The binder covers a mostly helical surface on a LacI-family transcriptional regulator from Actinokineospora spheciospongiae. Aromatic and small nonpolar side chains form the middle of this patch, with charged residues around it and a loop along one edge. The binder is a 122-residue nanobody, numbered sequentially along its chain rather than by an antibody convention. All structures and changes in binding described here are predictions, not measurements.

Target sequence: MLEQQWCPDPDRVTDDAGLVEQLDLLRRRAARGTGKARVGLSTLARRAGLPRSTVHTYVSGRAFPPVDALDRIVQALGVPPSGLRPWGEAWFRAAADLDRRRRGTR

Starting nanobody sequence: QVQLQESGGGLVQAGGSLRLSCAAAGRTSGLDFMGWFRQAPGKEREFVGTMSLKGDRTYYADSVKGRFIISRDNAKNTVYLQMNSLKPEDTAVYYCAAVEEDPEDGEVIFYWGQGTQVTVSS

Folding the sequences together gives this model.
């Protein structure tokens, strides 16, 4: 009941920092029962079919993932194909916000 | 280089309908998505909805689901936003957006139209 604060919610994403936060929650959820706090970068990269350094830059927020990379990462963390649409919607909100900020407007 | 031209904005009473169009010209073959964002006075530009140009996926903001429908003309580089059951809070400048991934480095590129005003009176 009081454990809902650990639930990923892509509908909360409004910017790139929010996307990073929700991906971290997914990594934590996917690690439940494994004795680890999060799915490790090497495991995540292998499952997503992406280089480890690339995955690191996306989940840390150092680079914004292409939508195809995001799809692979969230599926590797247990999101089924039927659940991908909210993450795609979150991606568009975050990408547009990042584009606005890179153009130098407040 | 992609140029986007919106049309179809205007004044409409609450509960009414309006249809926006966005025509894309230029190097359009690389586009992955087209869709709509909006910006109300004093607010940040917000996502409305997009559709895949190379598949069947559509995406909508929660605030417009069930009321707005994105479609396209398969014979043209044109996407539409059918806006139904309009509310005063839908008042905004509506911008067409097109999105592509750069094939060389994977960078996400946005192209924006100039915007069309939609005003919903109570």
């Amino acid at each position: 009941m009081l454990e809902q604060q650990w639930c990923p919610d892509p509908d909360r994403v409004t910017d790139d920092a929010g996307l990073v936060e929700q991906l971290d929650l997914l990594r934590r959820r996917a690690a439940r029962g494994t004795g680890k706090a999060r799915v490790g970068l090497s495991t995540l990269a292998r499952r997503a079919g992406l280089p480890r350094s690339t995955v690191h830059t996306y989940v840390s927020g150092r680079a914004f993932p292409p939508v195809d990379a995001l799809d692979r990462i969230v599926q590797a963390l247990g999101v089924p194909p039927s659940g991908l649409r909210p993450w795609g919607e979150a991606w568009f909100r975050a990408a547009a916000d990042l584009d606005r900020r890179r153009r130098g407007t407040r | 280089q992609v140029q986007l031209q919106e049309s179809g904005g205007g004044l409409v009473q609450a509960g009414g309908s309006l249809r926006l169009s966005c025509a894309a010209a230029g190097r359009t073959s690389g586009l992955d998505f087209m869709g709509w964002f909006r910006q109300a006075p004093g607010k940040e530009r917000e996502f409305v909805g997009t559709m895949s140009l190379k598949g069947d996926r559509t995406y909508y903001a929660d605030s417009v689901k069930g009321r707005f429908i994105i479609s396209r003309d398969n014979a043209k580089n044109t996407v539409y936003l059918q806006m139904n059951s309009l509310k005063p809070e839908d008042t905004a400048v509506y911008y067409c957006a097109a999105v592509e991934e750069d094939p060389e480095d994977g960078e996400v590129i946005f192209y924006w139209g100039q915007g069309t005003q939609v005003t919903v009176s109570s």

At the start, binder F33, F47, T50 and Y59 gather around target F92, while CDR3 reaches target P66, W91 and the helical stretch from A95 to D99. Binder E44, R57 and K65 form salt bridges with target R100, D71 and E89, respectively. Each trial makes substitutions in the reference, the best design so far, and is judged against it.

In trial 1, S29->D + V99->I is predicted to be beneficial. Binder position 29, in CDR1, has no stable contact with the target as either residue. In CDR3, V99 only grazes target W91 and F92, whereas I99 packs against F92. The extra carbon of isoleucine plausibly fills space beside that ring, although the two substitutions are not tested separately. Both are carried into the new reference.

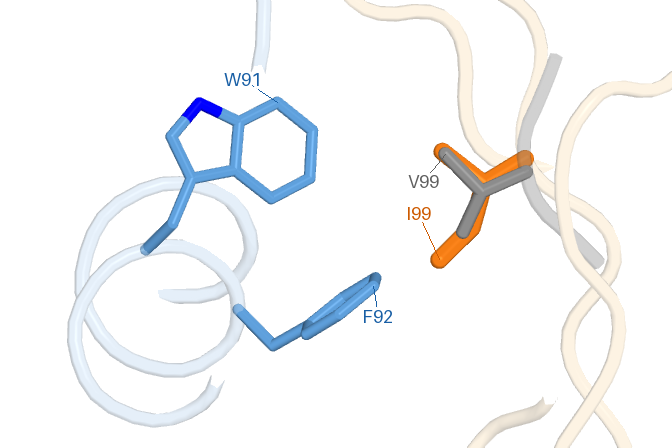
V99->I beside target W91 and F92, with the old side chain in gray, the new one in orange and target residues in blue. These views use one predicted model apiece and draw its polar contacts as dashes; only those that persist from model to model count as bonds in the text.

Trial 2, F33->G + T58->V, is predicted to weaken binding greatly. The variant cannot be placed on the target with confidence. In the reference, F33 of CDR1 rests against target V67 and F92, while T58 of CDR2 lies at the margin near target R85. Glycine removes an entire aromatic ring from the nonpolar patch, which is the likelier cause, but a contribution from V58 cannot be excluded.

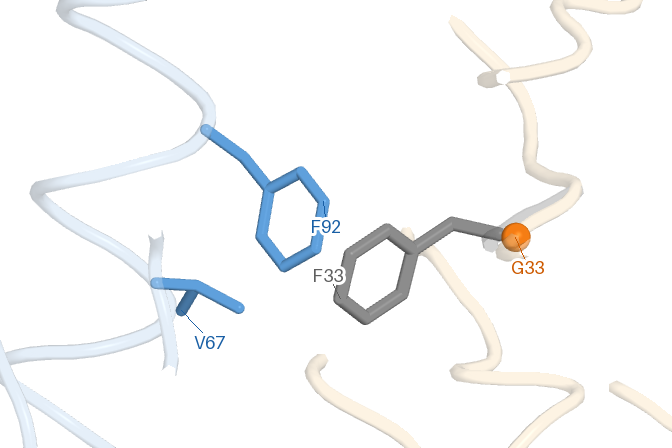
F33->G with target V67 and F92, overlaid on the reference pose.

For F110->V, in trial 3, the predicted effect is strongly negative, and no reliable binding pose emerges. Binder F110, in CDR3, lies across target A95, A96 and D99 and makes a backbone hydrogen bond to target R103. Alanines leave a flat stretch of helix that a broad ring can cover, and valine is probably too short to do the same.

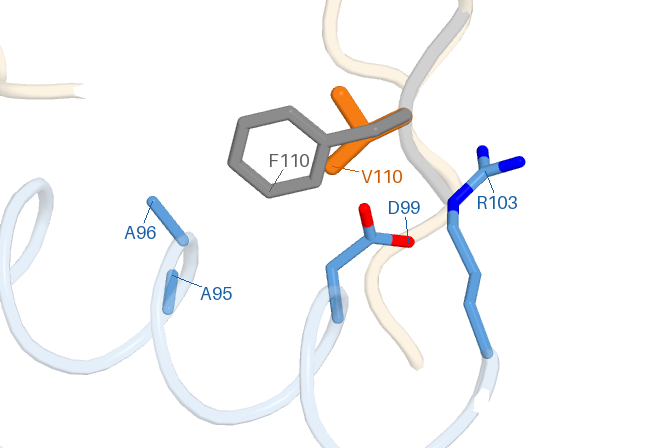
F110->V with target A95, A96, D99 and R103, overlaid on the reference pose.

Trial 4 introduces D105->K, which is predicted to strengthen binding substantially. Neither side chain at this CDR3 position holds a steady contact with the target, but its neighbours gain some. Binder P103 now packs against target P66, binder G106 forms a backbone-to-backbone hydrogen bond with target F64, and binder V108 reaches target A95. The loop is rich in acidic residues, so reversing one charge may ease internal repulsion and let it settle against the target. This variant becomes the reference.

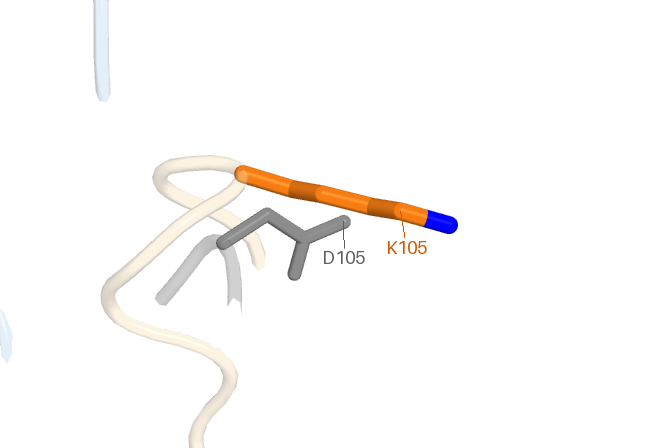
D105->K, with no target residue near enough to be drawn.

P103->L, in trial 5, is predicted to be neutral. Leucine at this CDR3 position leans on target P66 just as proline does. Either nonpolar side chain seems to serve, and the rigidity of proline appears dispensable. The reference keeps P103.

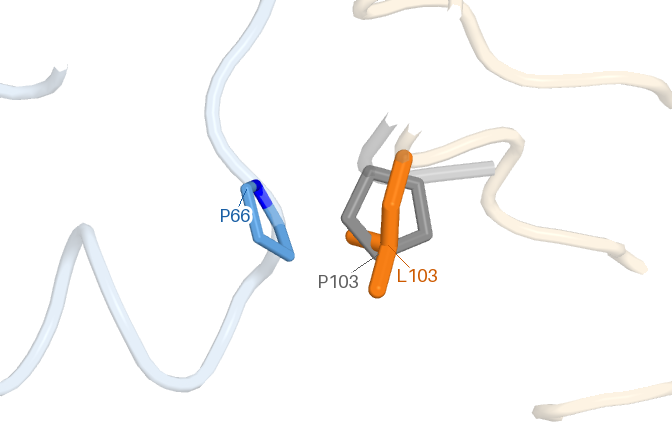
P103->L beside target P66.

In trial 6, V108->W is predicted to be highly deleterious. Binder V108 sits among target F64, W91 and A95. Tryptophan keeps W91 but exchanges F64 and A95 for target P66. Meanwhile, binder E101 loses its packing against P66 and W91 and its hydrogen bond to the backbone of target V67. The large indole apparently does not fit the valine site and displaces another part of CDR3.

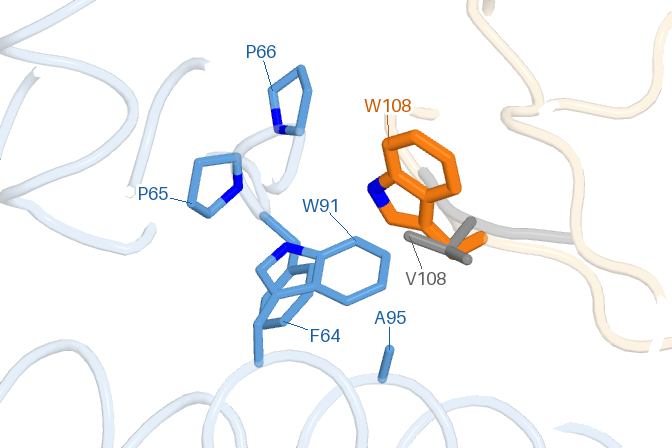
V108->W among target F64, P65, P66, W91 and A95.

Trial 7 combines I99->Q + E101->D, with a strongly negative predicted effect. No dependable pose is found. Glutamine puts a polar amide where isoleucine meets target F92. Aspartate keeps the charge of binder E101 but is one methylene shorter, and may fall short of the target V67 backbone while offering less surface to P66 and W91. Either change could account for the loss.

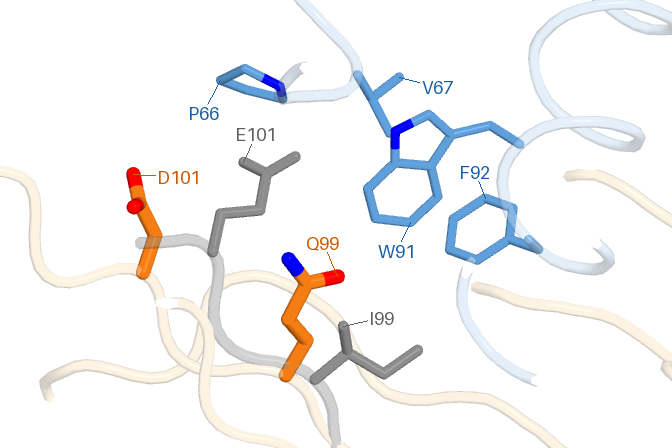
I99->Q + E101->D with target P66, V67, W91 and F92, overlaid on the reference pose.

Y59->Q, in trial 8, is predicted to weaken binding. The CDR2 tyrosine lies against target G88, E89 and F92. Glutamine retains G88 and F92 and adds a hydrogen bond to the backbone of target R85, but no longer packs against E89. The new bond does not seem to compensate for losing a flat ring over the helix surface that G88 leaves open.

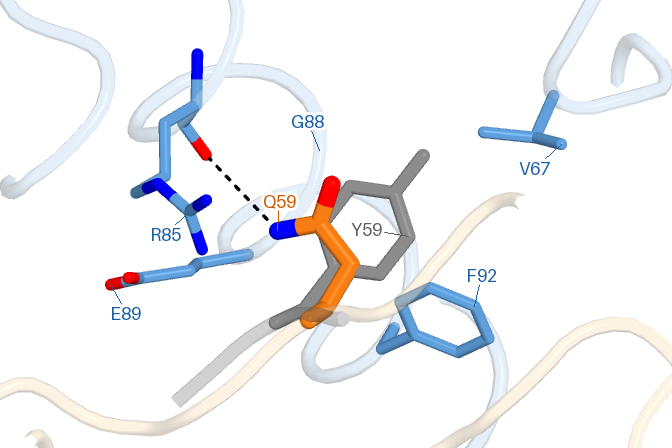
Y59->Q near target V67, R85, G88, E89 and F92.

In trial 9, T50->R + F110->Y is predicted to be very deleterious, leaving the binding pose uncertain. Binder T50, in CDR2, is a small residue touching target F92, and arginine would bring a long, charged side chain into that crowded spot. Tyrosine adds a hydroxyl to the ring that covers target A95, A96 and D99. The trial does not separate their effects.

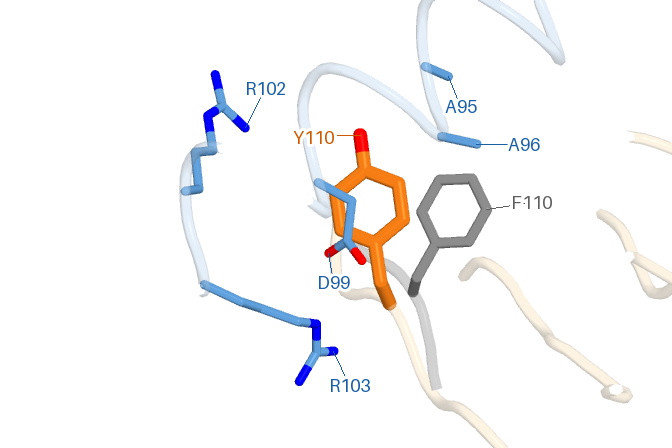
F110->Y with target A95, A96, D99, R102 and R103, overlaid on the reference pose.

The predicted effect of G106->H + V108->L, in trial 10, is large and negative. Binder H106 touches target Y58 and A63, but the backbone hydrogen bond from G106 to target F64 is gone. Binder L108 meets the same partners as valine, target F64, W91 and A95. Glycine may permit a backbone shape that histidine disfavors, though leucine could also fit less well despite keeping those partners.

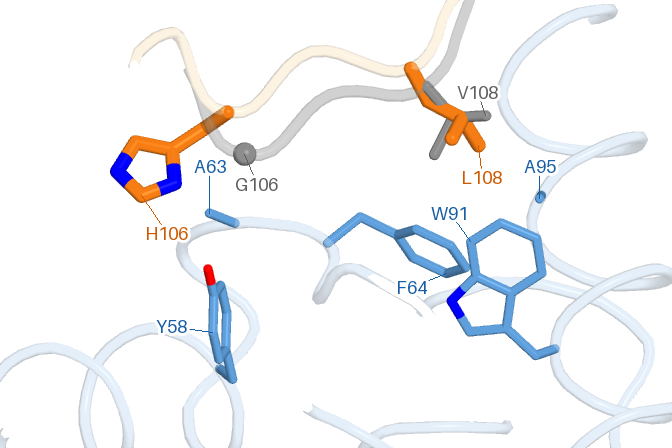
G106->H + V108->L near target Y58, A63, F64, W91 and A95.

Trial 11 tests V108->R, which is predicted to weaken binding severely. The variant has no well-defined position on the target. The space between target F64, W91 and A95 is nonpolar, and arginine probably brings both too much length and a charge that is costly to bury there.

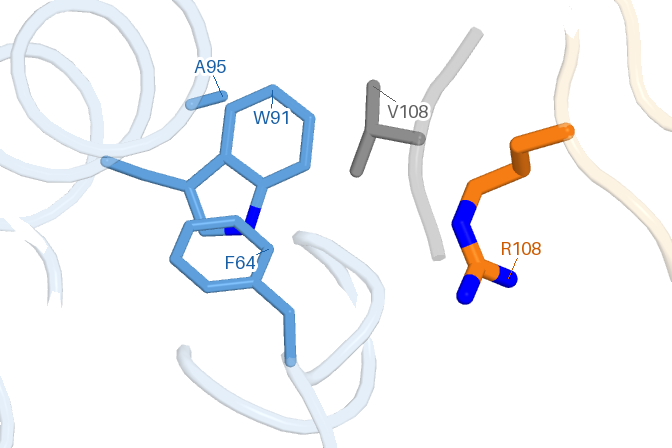
V108->R with target F64, W91 and A95, overlaid on the reference pose.

For R57->Y + F110->W, in trial 12, the predicted effect is strongly negative, and the complex cannot be modelled with confidence. Tyrosine cannot reproduce the salt bridge from binder R57, in CDR2, to target D71. Tryptophan keeps position 110 aromatic but may be too bulky for the contact with target A95, A96 and D99. How the loss divides between them is unknown.

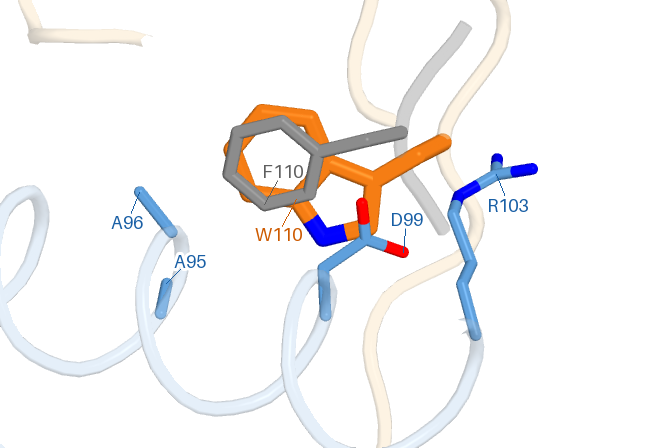
F110->W beside target A95, A96, D99 and R103.

In trial 13, V108->P + F110->L is predicted to be highly deleterious. No credible pose remains, although both new residues are nonpolar. Proline restricts the CDR3 backbone where valine meets target F64, W91 and A95, and leucine lacks the flat face that phenylalanine presents to target A95 and A96. Shape probably matters here as well as hydrophobicity, at one position or both.

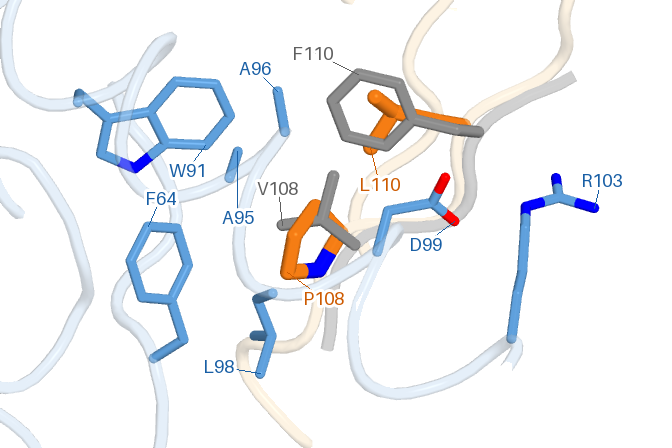
V108->P + F110->L near target F64, W91, A95, A96, L98, D99 and R103.

Trial 14, E107->Y + F110->Y, is predicted to weaken binding sharply, and its pose is unresolved. Binder E107, in CDR3, only brushes target F64 and R102, whereas binder F110 is well engaged with the target helix. Sharing Y110 with trial 9 suggests that the added hydroxyl is poorly tolerated, but each trial includes another substitution that could be responsible.

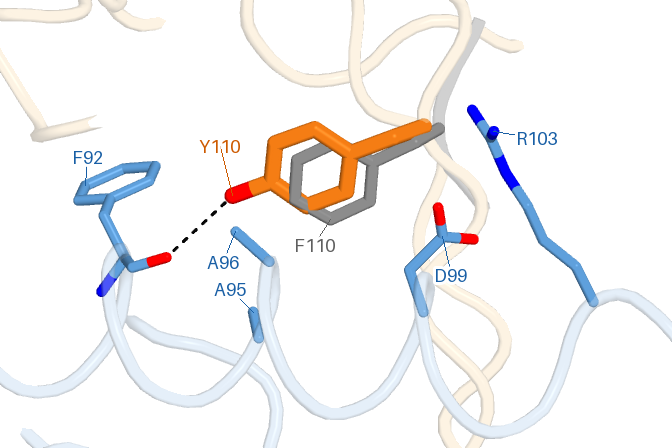
F110->Y beside target F92, A95, A96, D99 and R103.

F33->Y, in trial 15, is predicted to be deleterious. In the current reference, binder F33 packs against target V67, W91 and F92. Tyrosine keeps V67 and F92 but loses W91. Making room for the hydroxyl may shift the ring within this nonpolar site.

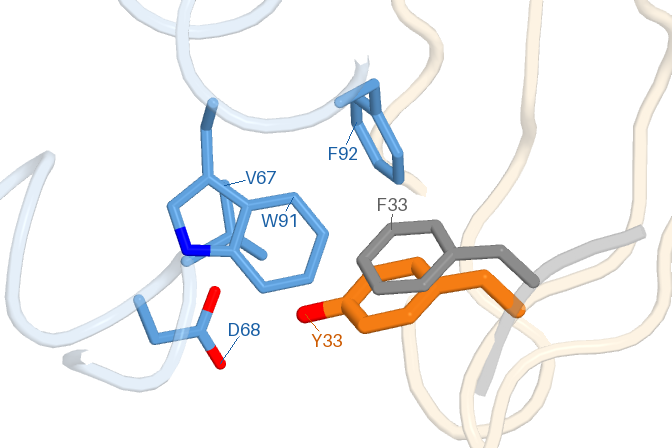
F33->Y near target V67, D68, W91 and F92.

Trial 16 makes the substitution Y59->M, and the predicted effect is strongly negative. Methionine touches target G88, E89 and F92, just as tyrosine does, so the contacts do not explain the result. Together with trial 8, it suggests that a flexible chain, polar or not, is a poor replacement for this ring.

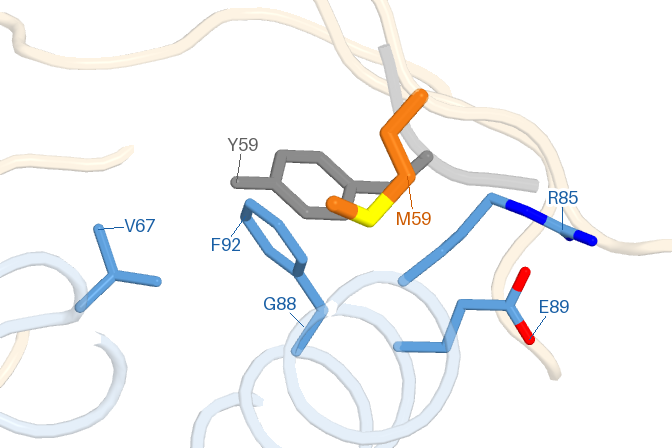
Y59->M near target V67, R85, G88, E89 and F92.

In trial 17, E101->D + V108->E is predicted to weaken binding greatly, with no trustworthy pose. As in trial 7, the shorter aspartate may miss the backbone of target V67. Glutamate at binder position 108 would place a charge among target F64, W91 and A95, where arginine also fares badly. Both explanations are plausible, and neither is isolated.

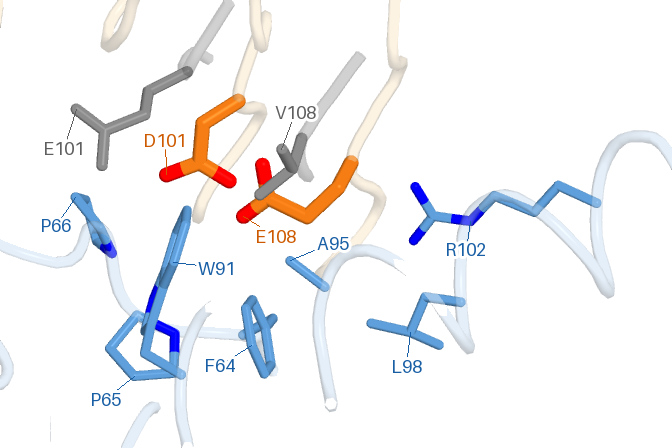
E101->D + V108->E near target F64, P65, P66, W91, A95, L98 and R102.

F33->W + V108->I, in trial 18, is predicted to be deleterious. Binder W33 keeps target V67 and F92 but, like tyrosine at that position, loses target W91. Binder I108 preserves the contacts of valine with target F64, W91 and A95. The parallel with trial 15 points toward the enlarged ring, without showing that isoleucine is harmless.

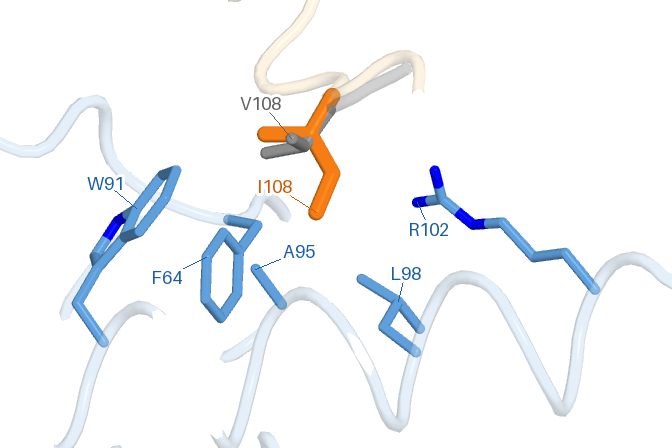
V108->I near target F64, W91, A95, L98 and R102.

The best design overall is the one from trial 4, carrying S29->D + V99->I + D105->K. It is predicted to bind much more strongly than the starting nanobody, and its interface is modelled with moderate confidence.

Final nanobody sequence: QVQLQESGGGLVQAGGSLRLSCAAAGRTDGLDFMGWFRQAPGKEREFVGTMSLKGDRTYYADSVKGRFIISRDNAKNTVYLQMNSLKPEDTAVYYCAAIEEDPEKGEVIFYWGQGTQVTVSS

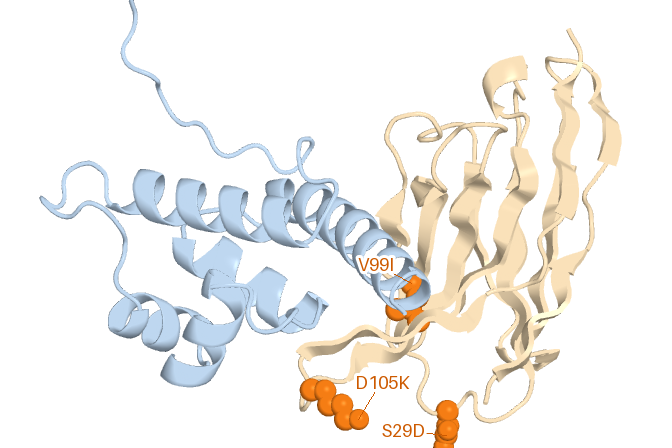
The final complex, with the target in pale blue, the binder in pale orange and the side chains that differ from the start as orange spheres.

Against this target, the predictions favor closely fitted nonpolar side chains around target V67, W91 and F92 and along A95 and A96. In the binder, that means phenylalanine at 33 and 110, tyrosine at 59 and a compact valine at 108, with isoleucine at 99 probably helping. They also favor a CDR3 that lies along the target from F64 to V67, supported by lysine rather than aspartate at binder position 105, while position 103 accepts proline or leucine.

On weaker evidence from paired substitutions, the predictions support keeping binder E101 and G106 for their hydrogen bonds to the target backbone, a small T50 beside target F92, and R57 opposite target D71. The framework salt bridges to target E89 and R100 are present in the final model but untested. The changes predicted to be unfavorable, and so to avoid, are bulk or charge at binder position 108, flexible chains at 59, and replacements for the phenylalanines at 33 and 110, including larger aromatic ones.